User: A tryptophan on a loop stands out in this site on a DUF4442 domain-containing protein, and the starting design is a 74-residue minibinder.

Target: MSTPLLSLYHRLQRWPAGTWLFSRAVCFKAPYFASIAPRITRLEHGRCEGTLADRRRVRNHIGTVHAIAMCNLAELTAGLMVDASLPKGMRWIPKGMQVQYLAKARGTLQAVALPAQPIVAAAEGYALPVTVSVRDRAGTEVFSAVIDMWMSPAK

Starting binder: PTEEERRAYIRSLQRGALEMFRLLARIRRELKDAVRRAGGEDRDDLLDAVDDAVDQAEIYVAALFVYLYLKAEQ

Co-folded model of the target and the binder:
């Protein structure tokens, strides 16, 4: 409950469509992510969950959810997770992403972003891998990513 | 203006934003229904276009709503 982002998420839950409102507001601040119409269904310290609806706009030419749409969702949920968990006086920057396309993706997809190690305040910069797993409605993992975050003191 | 008058005005603007969400929901529903009734080979493209346009409008209205909510809390 300590970051501004996480505080906003919780305050908006007072509204019946608070999750939806939050997700739309994120897309205003970060318009590149709007193309997948994401829904941030859970945000807490050390965890973000989001969904991507399988609509024509996000499909590839063979009718499954585009690989890059899943990358979009992965980066969004990872970034929100880190922002929601960010200790005072720290900042972060993504340094890379490794992805695996594990199965054809159809239907609504759910991403779960988790840190591979504790998110802590530190006097020195350190690497924080963030894992993102994307699953279909049947629970099949269709995509996975590891996003290499660099955590450092804010100047 | 007093602090109370400022907050009341901000809340009136928030109610306006909520009405805009209701209007946008109606527009989405009615246009998609009309596209479905018309049919044709472009049906799916037109359904997507309606969703894309309304999604973008909702993004702007949501940003306004959140901004006003935060201003009312000050």
């Amino acid at each position: 409950m300590s970051t501004p982002l996480l505080s906003l998420y919780h305050r908006l839950q007072r509204w019946p469509a608070g999750t939806w409102l939050f997700s739309r507001a994120v897309c205003f601040k970060a318009p590149y992510f709007a193309s997948i119409a994401p829904r941030i269904t859970r945000l807490e310290h050390g965890r973000c969950e989001g969904t991507l609806a399988d609509r024509r706009r996000v499909r590839n030419h063979i009718g499954t959810v585009h690989a890059i749409a899943m990358c979009n969702l992965a980066e969004l949920t990872a970034g929100l997770m880190v922002d929601a968990s960010l200790p005072k006086g720290m900042r972060w920057i993504p340094k890379g992403m490794q992805v695996q396309y594990l199965a054809k993706a159809r239907g609504t997809l759910q991403a779960v972003a988790l840190p591979a190690q504790p998110i802590v305040a530190a006097a020195e910069g350190y690497a924080l891998p963030v894992t993102v797993s994307v699953r279909d409605r049947a629970g099949t993992e269709v995509f996975s990513a590891v996003i290499d975050m660099w955590m450092s003191p804010a100047k | 203006p007093t602090e109370e008058e400022r907050r009341a005005y901000i809340r009136s603007l928030q109610r306006g934003a909520l009405e805009m969400f209701r209007l946008l929901a109606r527009i989405r529903r009615e246009l998609k229904d009309a596209v479905r009734r018309a049919g044709g080979e472009d049906r799916d493209d037109l359904l997507d276009a309606v969703d894309d346009a309304v999604d973008q409008a909702e993004i702007y209205v949501a940003a306004l709503f959140v901004y006003l909510y935060l201003k009312a809390e000050q």

How do they meet?

Expert: All structures and binding effects here are predictions, with nothing measured. That tryptophan, the target's Trp15, lies near its Trp20, Leu21 and Phe28, alongside positively charged Arg24, Arg55, Arg56 and Arg57. Binder helix 2 supplies acidic and hydrophobic side chains, while helix 1 reaches both tryptophans.

User: Does p.Ala62Trp, in helix 2, improve binding?

Expert: No, the prediction is a large regression. Ala62 rests against the target's Arg24, whereas the tryptophan variant has no reliable modelled placement. There is probably too little room for its rings.

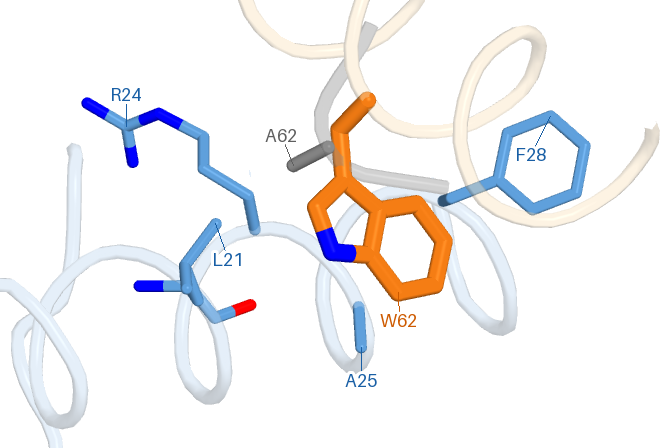
Binder p.Ala62Trp near target Leu21, Arg24, Ala25 and Phe28, with the old side chain gray, the new one orange and target residues blue. Each close-up shows one of several predicted models, with close polar atoms joined by dashes; the description keeps to bonds found in a majority of the models.

User: Is p.Phe65Gln, further along that helix, worth pursuing?

Expert: No, it is predicted to bind worse. Both side chains touch the target's Trp15 and Leu21, but a polar amide probably suits these greasy neighbours less well than an aromatic ring.

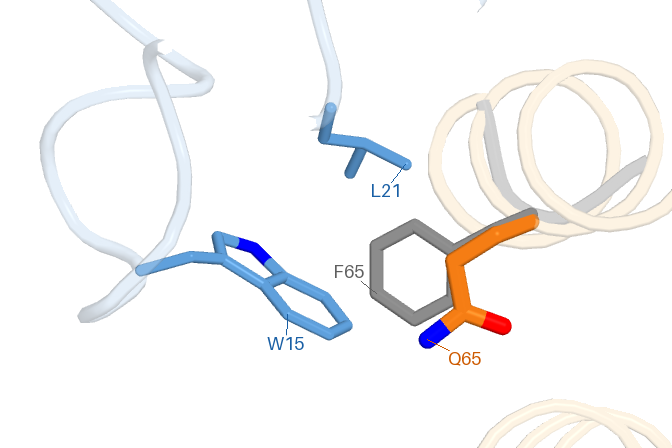
Binder p.Phe65Gln with target Trp15 and Leu21.

User: So if I introduce p.Gln14Glu in helix 1, does binding go down?

Expert: No, predicted binding goes up, and this becomes the current lead. Gln14 has no lasting contact. Glutamate forms a salt bridge with the target's Arg14, and both hydrogen-bonds to and lies against its Trp15. Binder Glu73 also pairs with target Arg11. The added negative charge plausibly suits this arginine-rich surface.

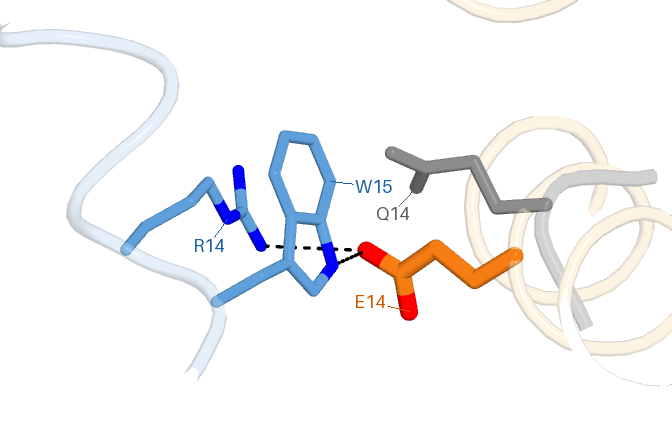
Binder p.Gln14Glu with target Arg14 and Trp15, the old binder overlaid on the new pose.

User: Is p.Asp45Glu, in helix 2, an improvement?

Expert: No, a predicted regression. Either acid forms a salt bridge with the target's Arg56, so the contacts don't explain it. The shorter aspartate may simply fit better.

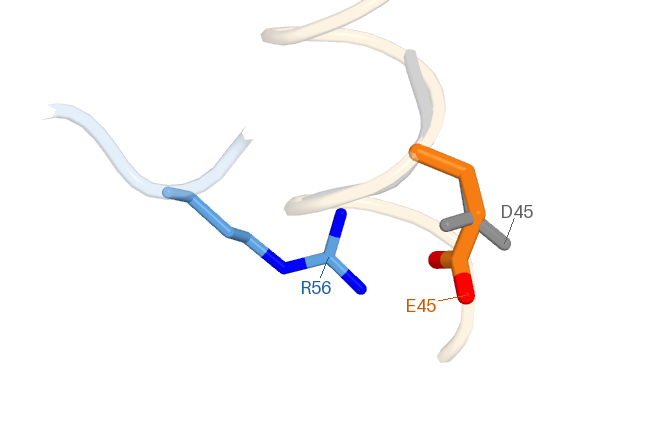
Binder p.Asp45Glu with target Arg56.

User: Is p.Ile59Glu, in the same helix, worth pursuing?

Expert: No, modelled binding is far worse. Ile59 nestles against the target's Arg24, Cys27 and Phe28. Glutamate keeps only Arg24, and binder Glu58 loses its salt bridge to that arginine. A charge seems a poor replacement for hydrophobic packing here.

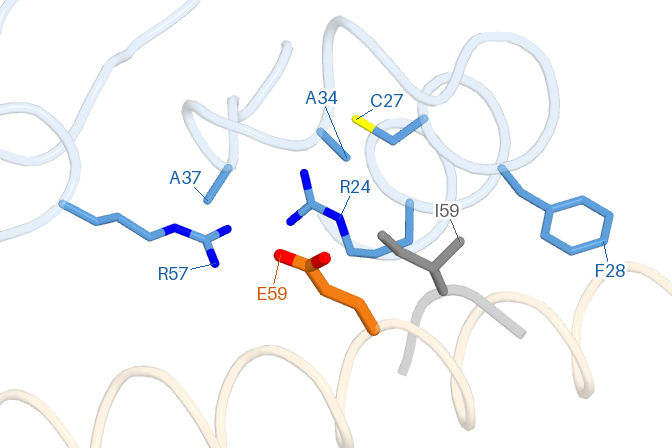
Binder p.Ile59Glu near target Arg24, Cys27 and Phe28.

User: If I introduce p.Glu58Met next door, does binding drop?

Expert: Yes, it is predicted to drop sharply. Glu58 lies against the target's Trp20 and pairs with its Arg24. Methionine cannot make that salt bridge, which may be the cause, though the variant's placement is too uncertain to show its contacts.

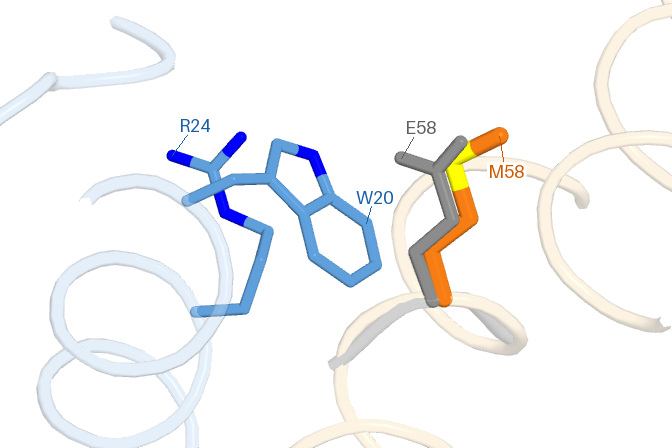
Binder p.Glu58Met with target Trp20 and Arg24.

User: Does p.Ile59Asp represent an improvement?

Expert: No, a predicted regression, though milder than with glutamate. Aspartate gains a salt bridge to the target's Arg24, perhaps a partial compensation. Both acids give up isoleucine's contacts with target Cys27 and Phe28, which suggests that this packing matters more.

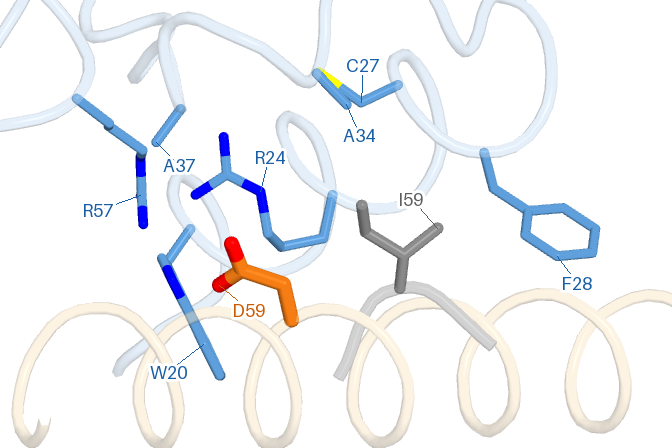
Binder p.Ile59Asp near target Arg24, Cys27 and Phe28.

User: Is p.Phe21Leu, in helix 1, worth pursuing?

Expert: Yes, it is expected to bind better, and it joins Glu14 in the current lead. Phenylalanine touches the target's Trp20 and Leu21, while leucine touches its Ala17 and Trp20. The smaller side chain seems to let helix 1 settle differently: binder Leu13 now meets target Trp15, binder Ala17 meets target Leu21, and binder Leu18 meets target Pro16. The gain comes even though binder Glu14 loses its salt bridge to target Arg14.

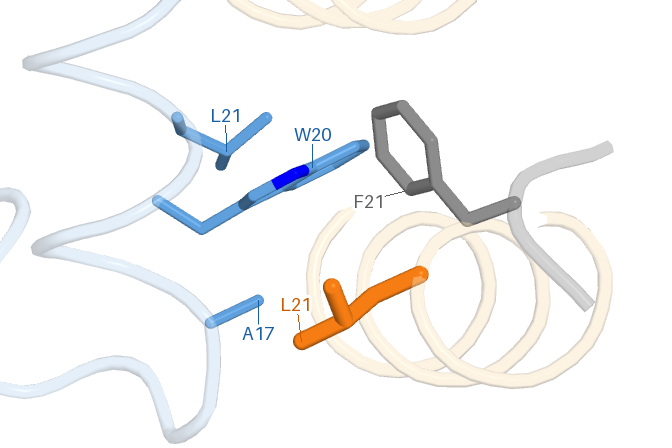
Binder p.Phe21Leu with target Ala17, Trp20 and Leu21.

User: With p.Glu14Trp, does binding go down?

Expert: Yes, steeply in the prediction. Glu14 now lies against the target's Trp15 and Pro16, and tryptophan keeps only Trp15. The contacts just gained by binder Leu13, Ala17 and Leu18 also go, so the bulky, uncharged ring may unseat helix 1.

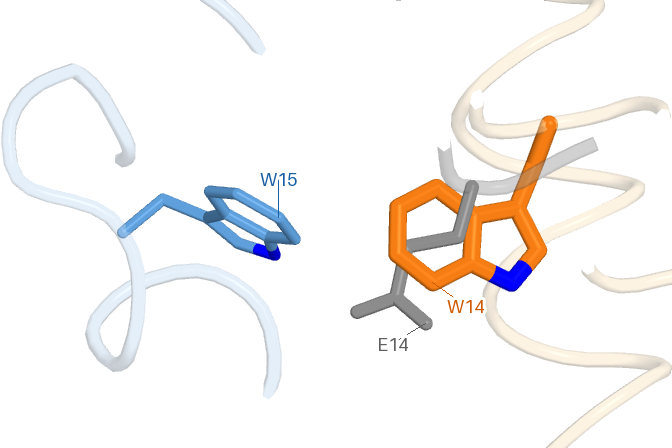
Binder p.Glu14Trp with target Trp15, the old binder overlaid on the new pose.

User: Does p.Asp45Asn improve binding?

Expert: No, it is a large predicted regression. Asparagine is about the same size but neutral, and the salt bridge to the target's Arg56 dwindles to a glancing touch. Distant helix 1 contacts disappear too. Given the glutamate result, this position seems to need both charge and short reach.

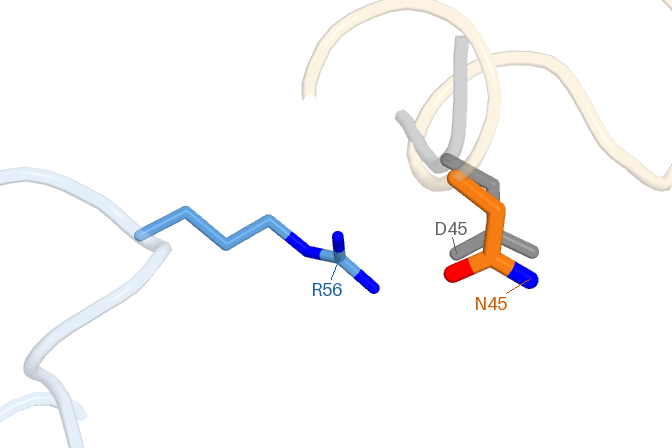
Binder p.Asp45Asn with target Arg56.

User: Is p.Leu18Ile, in helix 1, worth pursuing?

Expert: No, it is predicted to bind worse. Both isomers touch the target's Pro16, but binder Leu13 loses target Trp15 and binder Leu24 loses target Trp20. Isoleucine branches closer to the backbone, which may nudge the helix aside.

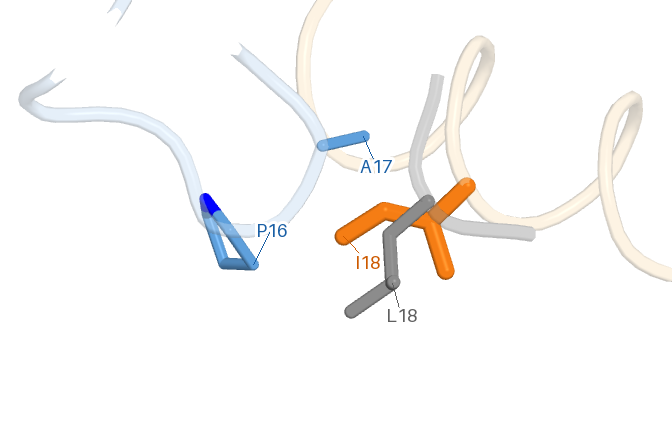
Binder p.Leu18Ile near target Pro16 and Ala17.

User: If I introduce p.Asp55Ser in helix 2, does binding fall?

Expert: Yes, predicted binding falls a long way. Asp55 forms a salt bridge with the target's Arg55, whereas the short, neutral serine holds no stable contact. Helix 1 also loses contacts around target Trp15 and Pro16, so the charge pair may help position the whole binder.

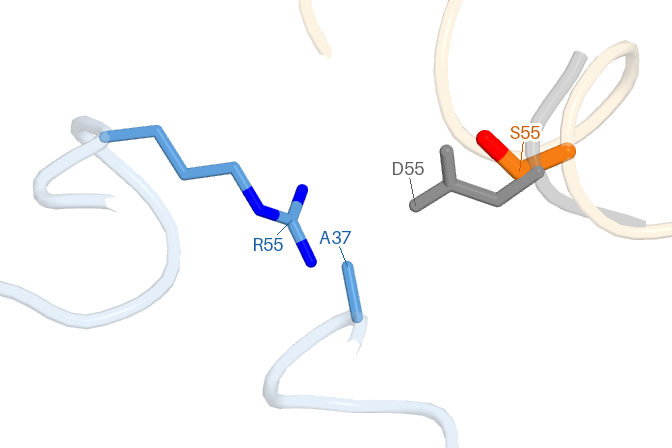
Binder p.Asp55Ser near target Ala37 and Arg55.

User: Is p.Leu24Phe, in helix 1, an improvement?

Expert: Yes, a predicted improvement, which carries into the current lead. Both residues touch the target's Trp20, but an aromatic ring probably offers it a broader surface. Binder Glu58 also gains a hydrogen bond to Trp20. Binder Arg28 comes near the like-charged target Arg24, evidently without cancelling the benefit.

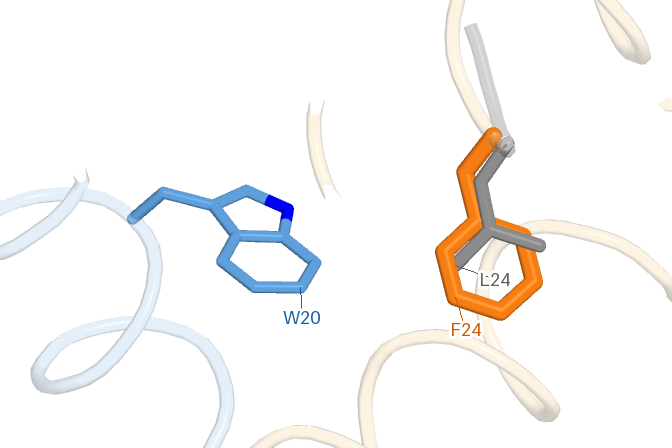
Binder p.Leu24Phe with target Trp20.

User: Is p.Leu21Met worth pursuing?

Expert: Not for binding, which is predicted to stay about the same, so the current lead keeps leucine. Methionine touches the same target residues, Ala17 and Trp20. Either medium-sized hydrophobic chain appears to fit.

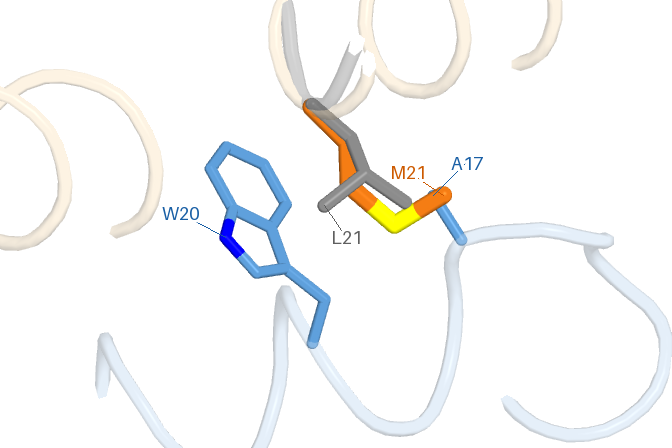
Binder p.Leu21Met with target Ala17 and Trp20.

User: Does binding go down with p.Glu14Met?

Expert: Yes, the computed drop is large. Like tryptophan, methionine keeps the target's Trp15 but loses its Pro16, and binder Leu13 and Ala17 lose their hold on Trp15. Glutamine, tryptophan and methionine all trail glutamate, which points to charge more than size, although Glu14 has no salt bridge in the current lead.

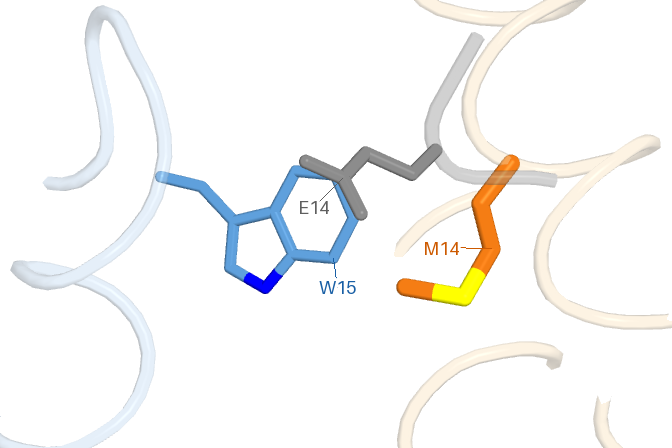
Binder p.Glu14Met with target Trp15, the old binder overlaid on the new pose.

User: Does p.Glu58Met improve binding at this step, with Leu21 and Phe24 in the binder?

Expert: No, it is again a large predicted regression. Methionine still touches the target's Trp20, but loses glutamate's hydrogen bond to it and the salt bridge to target Arg24. Binder Phe24 also leaves Trp20. The carboxylate seems to tie these target residues to helix 2 in a way that hydrophobic contact cannot.

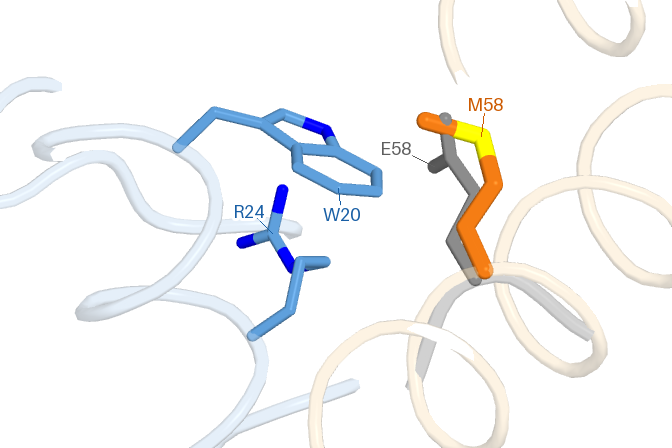
Binder p.Glu58Met with target Trp20 and Arg24.

User: Which design comes out best, and what does this target want?

Expert: The best combines p.Gln14Glu, p.Phe21Leu and p.Leu24Phe. It is predicted to bind far better than the start, with a confidently modelled interface.

Final binder: PTEEERRAYIRSLERGALEMLRLFARIRRELKDAVRRAGGEDRDDLLDAVDDAVDQAEIYVAALFVYLYLKAEQ

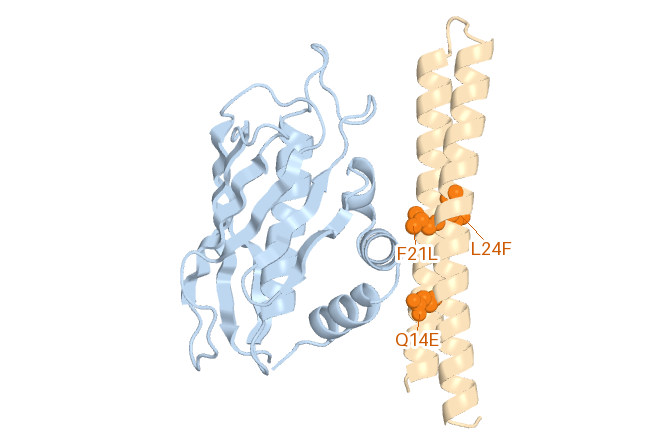
The whole final complex, with the target pale blue, the binder pale orange and side chains that differ from the start as orange spheres.

On binder helix 2, the predictions favor acids facing the target's arginines: Asp45 for Arg56, Asp55 for Arg55 and Arg24, and Glu58 for Arg24 and Trp20. Binder Asp48, Asp52 and Glu73 also form salt bridges, though no substitution tests them. The same helix does best with hydrophobic Ile59 against target Cys27 and Phe28, small Ala62, and aromatic Phe65 against target Leu21.

On helix 1, they favor Glu14 and Leu18 by the target's Trp15 and Pro16, and leucine or methionine at 21 with phenylalanine at 24 against its Trp20.

They disfavor neutral residues at binder positions 14, 45, 55 and 58, a longer acid at 45, isoleucine at 18, acids at 59, great bulk at 62 and a polar amide at 65.